A methionine lies on a strand of this DUF3617 family protein, its greasy side chain flanked in sequence by threonine, glutamate and asparagine. That protein is our target, and the binder is a nanobody modelled against this strand and its surroundings. None of these binders has been made or tested, so structures and outcomes alike are computed.

Target sequence: MHKYLVFILFPLVSFAEEITFECKYKSNNDNQPTEMNESIIYDTSKESLIVIRYKEPLQCVKDNWVMNCQGRFENDNEDIQDLITIGRKDINYRQTITLTKKDNSAKTVNQFKGKCRIVESN

Starting nanobody: QVQLVESGGGLVQAGGSLRLSCAASGRIFNNYFMAWFRQAPGKEREFVAAVDRNGGWAYADSVKGRFTISRDNAKNTVFLQMNSLKPEDTAVYYCAASRFFLIADDPDRYDYWGQGTQVTVSS

Residues are numbered sequentially along each chain, without an antibody numbering scheme. Mutations are always in the binder, and each design is built from and compared with the best one so far, called the parent.

## Design 1: Leu102→Ala

Leu102, in the binder's CDR3 loop, rests against target Tyr54 and Ile80. Does Leu102→Ala strengthen binding?

Prediction: No, binding stays about the same. The alanine meets target Ile97 instead, which may offset the lost contacts. The parent keeps leucine.

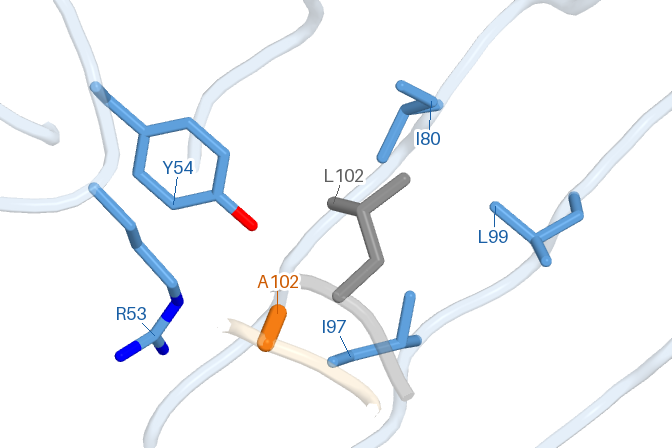
Leu102→Ala near target Tyr54, Ile80 and Ile97, with the old side chain gray, the new one orange and target residues blue. Throughout, dashed lines are the polar contacts of just the one model drawn; the discussion ignores those that don't recur across predictions.

## Design 2: Phe33→Ile, Gly56→Ile, Ala58→Tyr

Phe33 in CDR1 leans on target Arg53. In CDR2, Gly56 grazes target Asn37 and Glu38, while Ala58 touches the target's methionine, Met36. What happens to binding with Phe33→Ile, Gly56→Ile and Ala58→Tyr together?

Prediction: It likely drops sharply. No reliable bound structure emerges, and the parent stays. The larger CDR2 residues may crowd the target strand, though this design cannot separate the three effects.

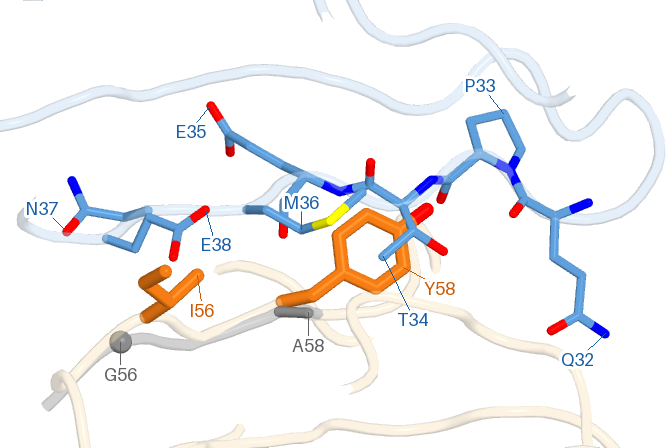
Ala58→Tyr and Gly56→Ile overlaid on the parent's pose, along target Gln32 to Glu38.

## Design 3: Gly55→Ala, Gly56→Lys, Arg109→Lys

In CDR2, Gly55 has no lasting target contact and Gly56 brushes target Asn37 and Glu38. Arg109 in CDR3 forms a salt bridge with target Glu78. Would a variant with Gly55→Ala, Gly56→Lys and Arg109→Lys bind better or worse than the parent?

Prediction: Far worse, so it is dropped. Its position on the target is uncertain. Lysine preserves the charge at 109, which casts some suspicion on the loss of the two flexible glycines.

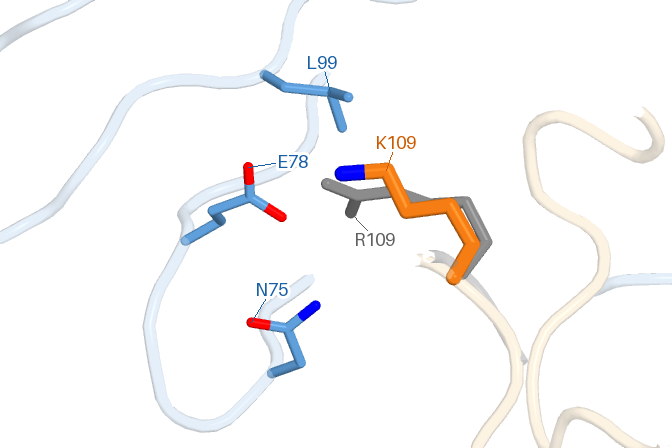
Arg109→Lys overlaid on the parent's pose, near target Asn75, Glu78 and Leu99.

## Design 4: Ala58→Val

The methyl group of binder Ala58 sits against target Met36. Might the Ala58→Val variant be expected to bind more poorly?

Prediction: Yes, much poorer binding is expected, and alanine stays. There is no dependable pose to inspect. Valine suits methionine chemically, so the likely problem is room for its branched side chain.

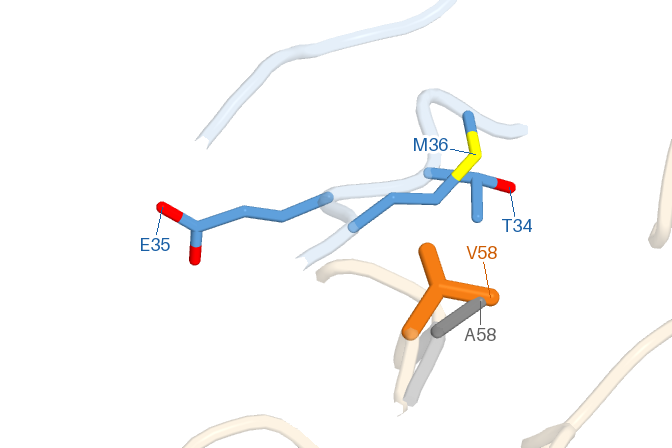
Ala58→Val overlaid on the parent's pose, beside target Thr34, Glu35 and Met36.

## Design 5: Phe100→Trp, Ile103→Leu, Asp111→Asn

In CDR3, Phe100 contacts target Tyr54, Ile103 contacts target Asn110, and Asp111 has no regular partner on the target. Do Phe100→Trp, Ile103→Leu and Asp111→Asn reduce affinity?

Prediction: No, affinity seems to increase, and this becomes the parent. Trp100 keeps target Tyr54 and adds Asn75, while Leu103 keeps target Asn110 and adds Phe112. Binder Leu102 loses touch with target Tyr54. Broader packing is a plausible cause, but no single mutation can take the credit.

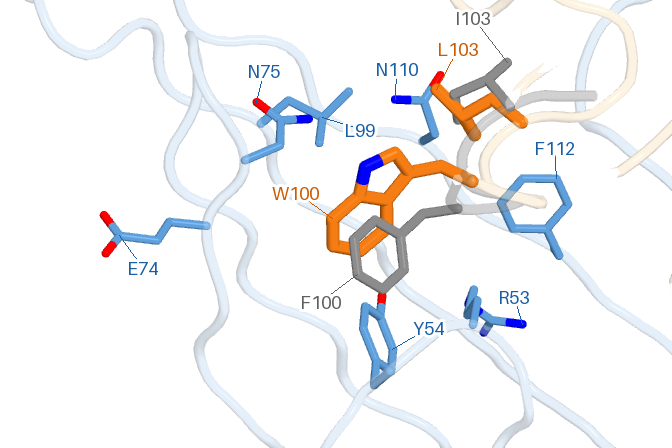
Ile103→Leu and Phe100→Trp with target Tyr54, Asn75, Asn110 and Phe112.

## Design 6: Trp57→Gln

Trp57 in CDR2 lies across target Lys24, Glu35, Met36 and Asn37, sharing a backbone hydrogen bond with the last. After Trp57→Gln, how well does the nanobody bind?

Prediction: Probably far less well than before, so tryptophan stays. The variant cannot be placed with confidence. Glutamine could make the same backbone bond, which suggests that the missing ring is what matters.

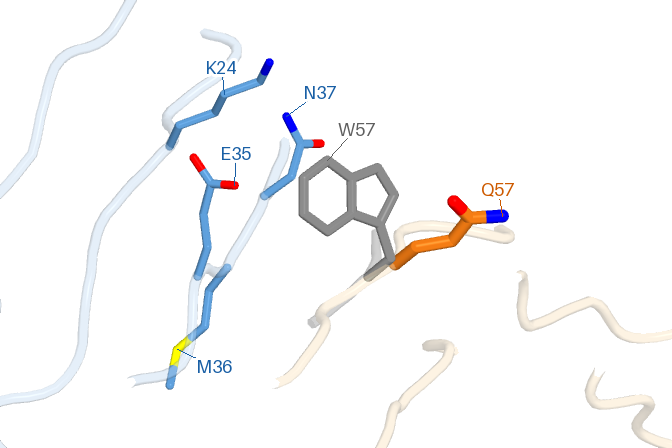
Trp57→Gln overlaid on the parent's pose, with target Lys24, Glu35, Met36 and Asn37.

## Design 7: Trp57→His

Trp57→His puts a smaller aromatic ring where tryptophan covers target Lys24 and Glu35 to Asn37. Does it strengthen binding?

Prediction: No, binding gets much weaker, and the parent stands. Again there is no trustworthy pose. Histidine's small, polar ring probably covers too little of the strand.

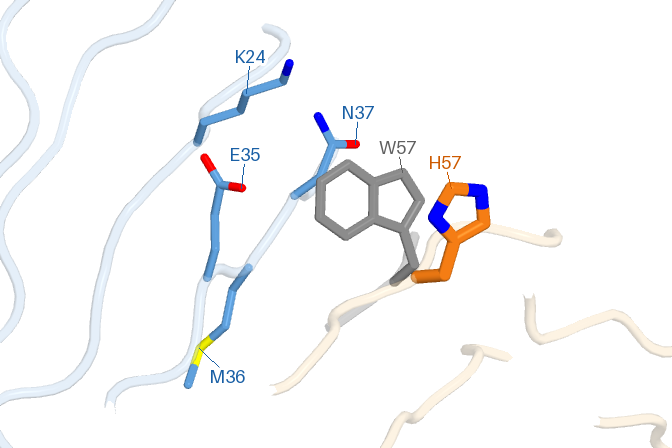
Trp57→His overlaid on the parent's pose, with target Lys24 and Glu35 to Asn37.

## Design 8: Trp57→Lys

The target patch under binder Trp57 includes both acidic Glu35 and basic Lys24. What happens to binding in the Trp57→Lys variant?

Prediction: It likely falls steeply, and the mutation is discarded. The binder finds no convincing placement. Whatever its charge might offer, a flexible chain seems a poor substitute for tryptophan's broad, flat surface.

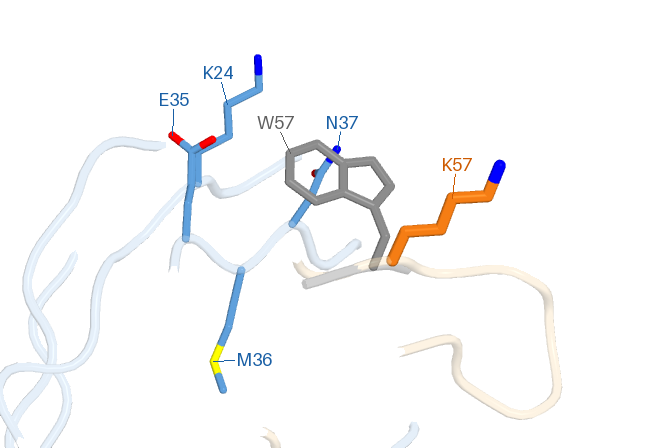
Trp57→Lys with target Lys24, Glu35, Met36 and Asn37.

## Design 9: Gly56→Lys

In the current parent, Gly56 only just reaches target Asn37. Would Gly56→Lys on its own bind better or worse?

Prediction: Far worse than the parent, which keeps its glycine. The bound structure is uncertain, but the loop may lack room for a side chain or need a backbone bend that glycine makes easily. This mutation alone could account for Design 3.

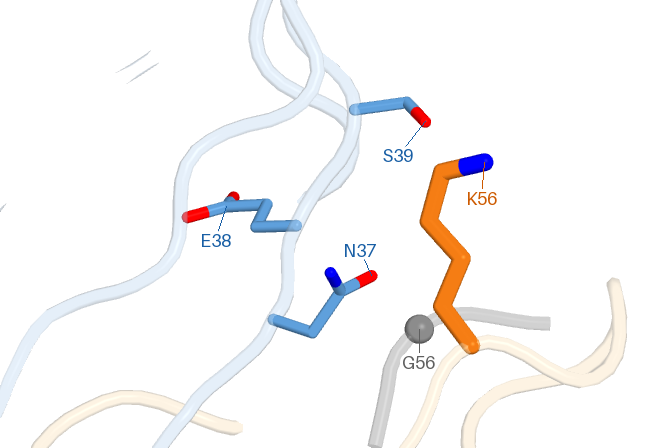
Gly56→Lys overlaid on the parent's pose, near target Asn37, Glu38 and Ser39.

## Design 10: Leu102→Glu

Binder Leu102 now nestles against target Ile80 and Ile97. Might the Leu102→Glu variant bind more poorly?

Prediction: Yes, poorer binding is expected, so leucine stays. The glutamate lands near target Glu78, although binder Phe101 gains contact with target Arg53. Alanine was tolerated here earlier, so charge repulsion in greasy surroundings is a likelier cause than the loss of leucine's bulk.

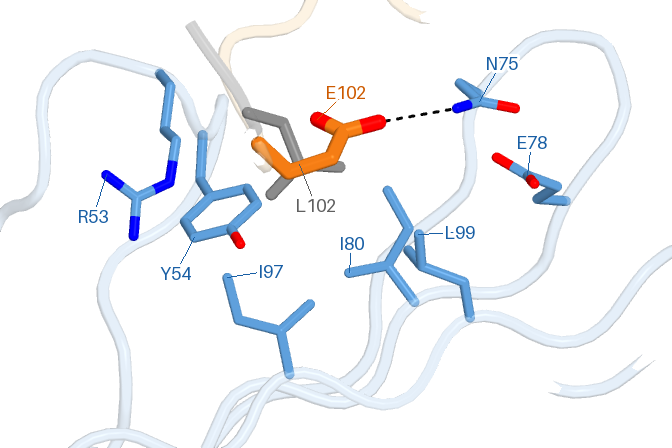
Leu102→Glu among target Glu78, Ile80 and Ile97.

## Design 11: Arg109→Phe

Binder Arg109 pairs its positive charge with target Glu78. Does Arg109→Phe reduce affinity?

Prediction: No, affinity seems to increase, giving a new parent. The phenylalanine only skims target Ile80, but other contacts shift. Binder Trp100 reaches target Lys55, and binder Phe101 gains a backbone hydrogen bond with target Arg53.

On the other hand, binder Asp52 approaches the like-charged target Glu38, the binder's own Arg53 lets go of target Ile52, and binder Lys64 stops resting on target Glu35. The salt bridge appears dispensable, and the benefit may come from CDR3 settling differently.

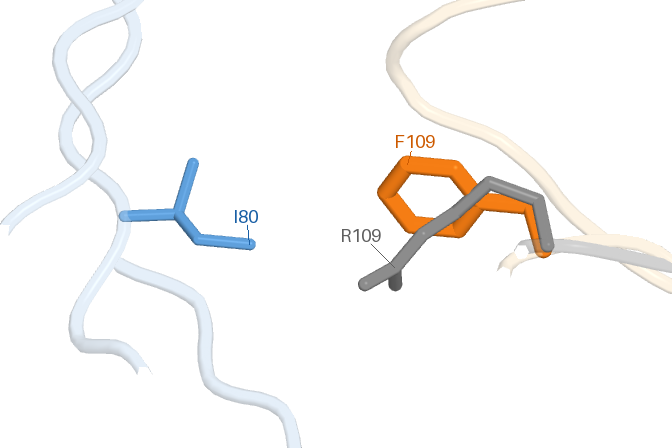
Arg109→Phe beside target Ile80, with the previous binder overlaid on the new pose.

## Design 12: Phe33→Thr

Phe33 in CDR1 presses against target Ile52 and Arg53. After Phe33→Thr, how well does the nanobody bind?

Prediction: Probably much less well, and phenylalanine stays. No clear pose emerges. Threonine, like the isoleucine in Design 2, may lack the reach and flat face needed to support this target loop.

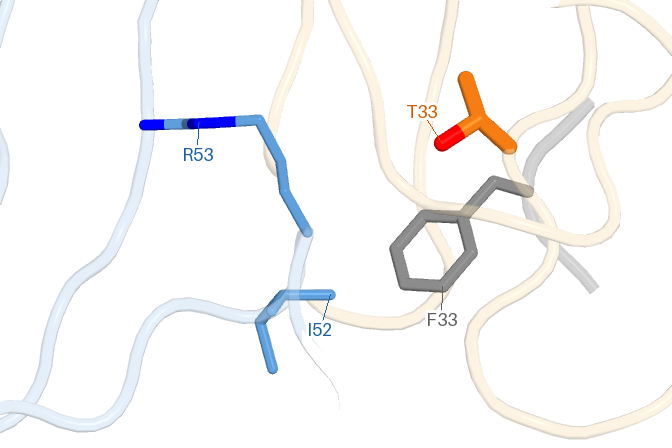
Phe33→Thr beside target Ile52 and Arg53.

## Design 13: Asp105→Ser

Asp105 in CDR3 makes only glancing contact with target Gln32 and Thr34. Does Asp105→Ser strengthen binding?

Prediction: No, binding stays about the same, and the parent is unchanged. Serine still brushes target Thr34, and binder Trp100 picks up target Glu74. Either small polar residue seems adequate for so light a contact.

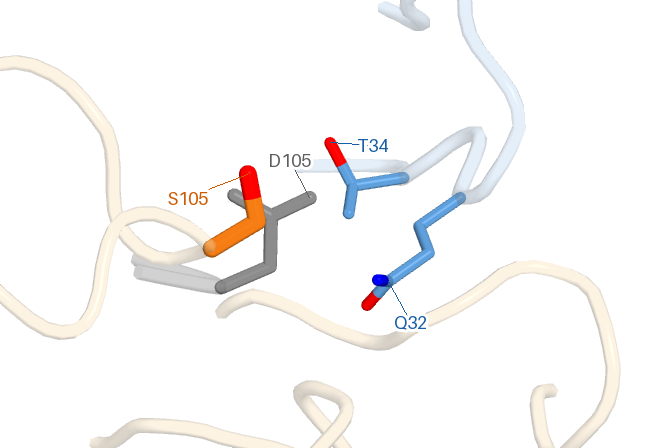
Asp105→Ser near target Gln32 and Thr34.

## Design 14: Phe101→Thr

Phe101 in CDR3 lies against target Arg53 and holds it through backbone hydrogen bonds. What happens to binding in the Phe101→Thr variant?

Prediction: It likely goes up, and the mutation is carried forward. Threonine keeps all those contacts. Binder Trp100 regains target Tyr54, binder Ala104 meets target Met36, and binder Asp105 hydrogen-bonds to target Thr34, though binder Phe33 loses target Ile52. The backbone seems to do the main work at 101, and a smaller side chain may let its neighbors fit more closely.

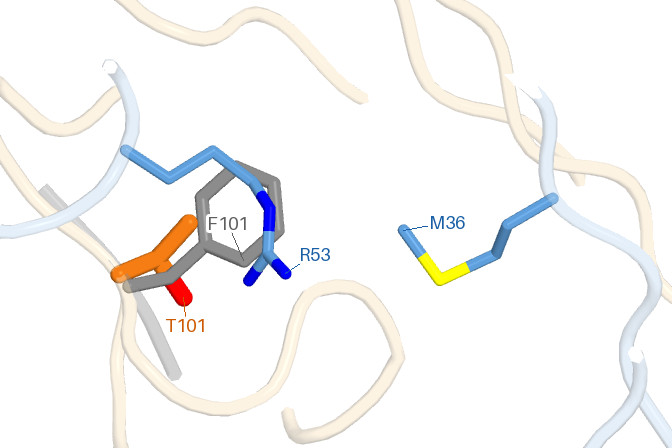
Phe101→Thr with target Met36 and Arg53.

## Design 15: Asp52→Glu, Ala58→Glu, Tyr59→Asn

In CDR2, Asp52 touches target Ile52 and lies near target Glu38, Ala58 meets target Met36, and Tyr59 bonds backbone to backbone with target Glu35. Would a variant with Asp52→Glu, Ala58→Glu and Tyr59→Asn bind better or worse?

Prediction: Far worse than the parent, so none is kept. With no credible pose, the cause is uncertain. The valine result makes crowding at 58 a suspect, and extra negative charge may also repel this acidic strand.

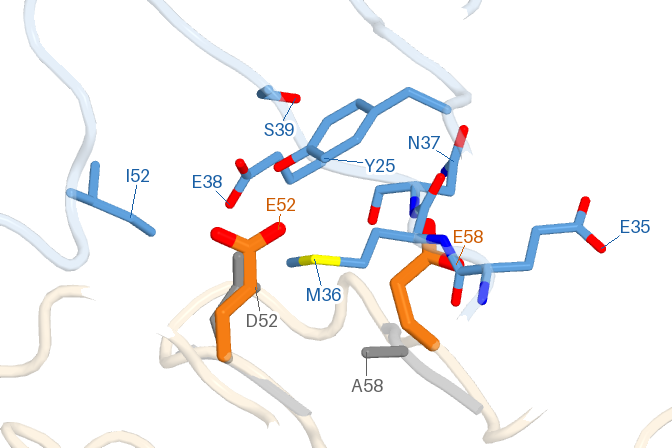
Ala58→Glu and Asp52→Glu overlaid on the parent's pose, near target Glu35, Met36, Glu38 and Ile52.

## Design 16: Leu103→Ala

Binder Leu103 sits among target Ile97, Leu99, Asn110 and Phe112. Might the Leu103→Ala variant bind more poorly?

Prediction: Yes, far poorer binding is expected, and leucine stays. Alanine loses those partners and merely grazes target Arg53. Binder Phe109 also loses target Leu99, while framework Glu46 gains a hydrogen bond to target Gln32. Leucine probably anchors CDR3 on this largely hydrophobic patch.

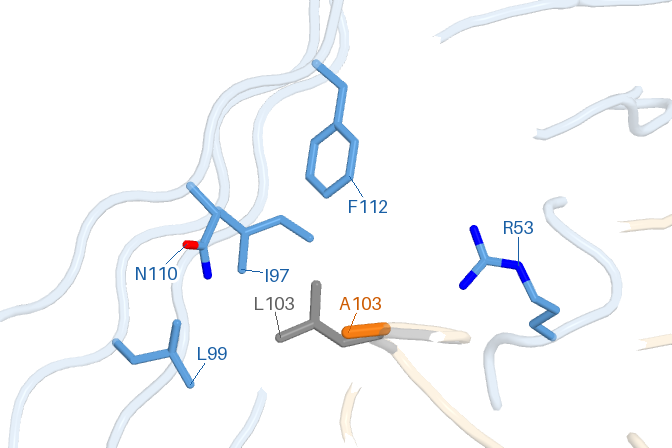
Leu103→Ala with target Arg53, Ile97, Leu99, Asn110 and Phe112.

## Design 17: Gly56→His

Binder Gly56 lightly touches target Asn37 and Glu38. Does Gly56→His reduce affinity?

Prediction: Yes, affinity seems to decrease greatly, and glycine stays. As with lysine, no reliable complex forms, again suggesting a limit on space or backbone shape.

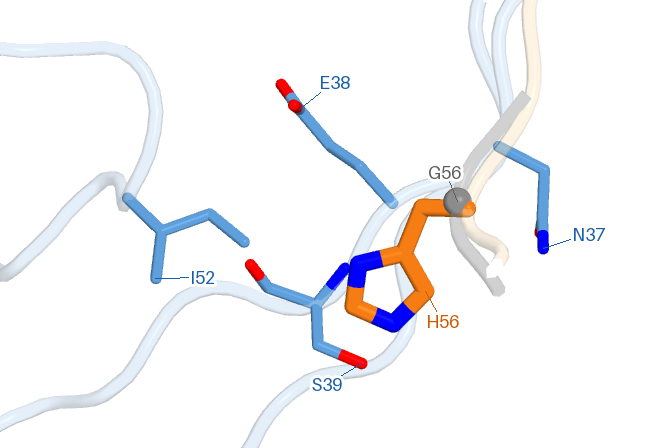
Gly56→His overlaid on the parent's pose, near target Asn37, Glu38, Ser39 and Ile52.

## What this target wants

The best overall is Design 14, which carries Phe100→Trp, Phe101→Thr, Ile103→Leu, Arg109→Phe and Asp111→Asn. It is predicted to bind far better than the starting nanobody, with a confidently modelled interface.

Final sequence: QVQLVESGGGLVQAGGSLRLSCAASGRIFNNYFMAWFRQAPGKEREFVAAVDRNGGWAYADSVKGRFTISRDNAKNTVFLQMNSLKPEDTAVYYCAASRWTLLADDPDFYNYWGQGTQVTVSS

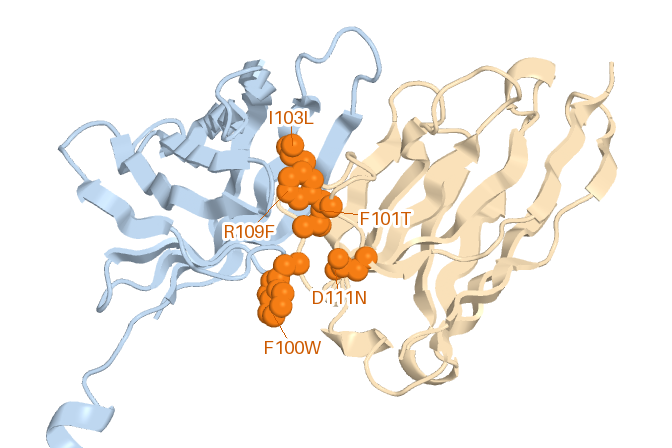
The final complex, with the target pale blue, the binder pale orange and side chains that differ from the start as orange spheres.

Along the target's Met36 strand, the predictions favor a close-fitting CDR2, with backbone hydrogen bonds from binder positions 57 and 59. They call for glycine at 56, a broad tryptophan ring at 57 and a small alanine at 58. In CDR1, they favor keeping aromatic Phe33 against target Arg53.

CDR3 has more freedom. The favored binder sets Leu103 among target Ile97, Leu99 and Phe112, with hydrophobic Phe109 against target Ile80 and Leu99. A compact Thr101 holds target Arg53 through the backbone, and Trp100 covers target Tyr54 and Lys55, though its own contribution is never isolated. Binder position 102 tolerates alanine, and 105 tolerates serine.

The predictions argue against adding bulk at binder positions 56 or 58, shrinking 33, 57 or 103, and placing a negative charge at 102 beside target Glu78.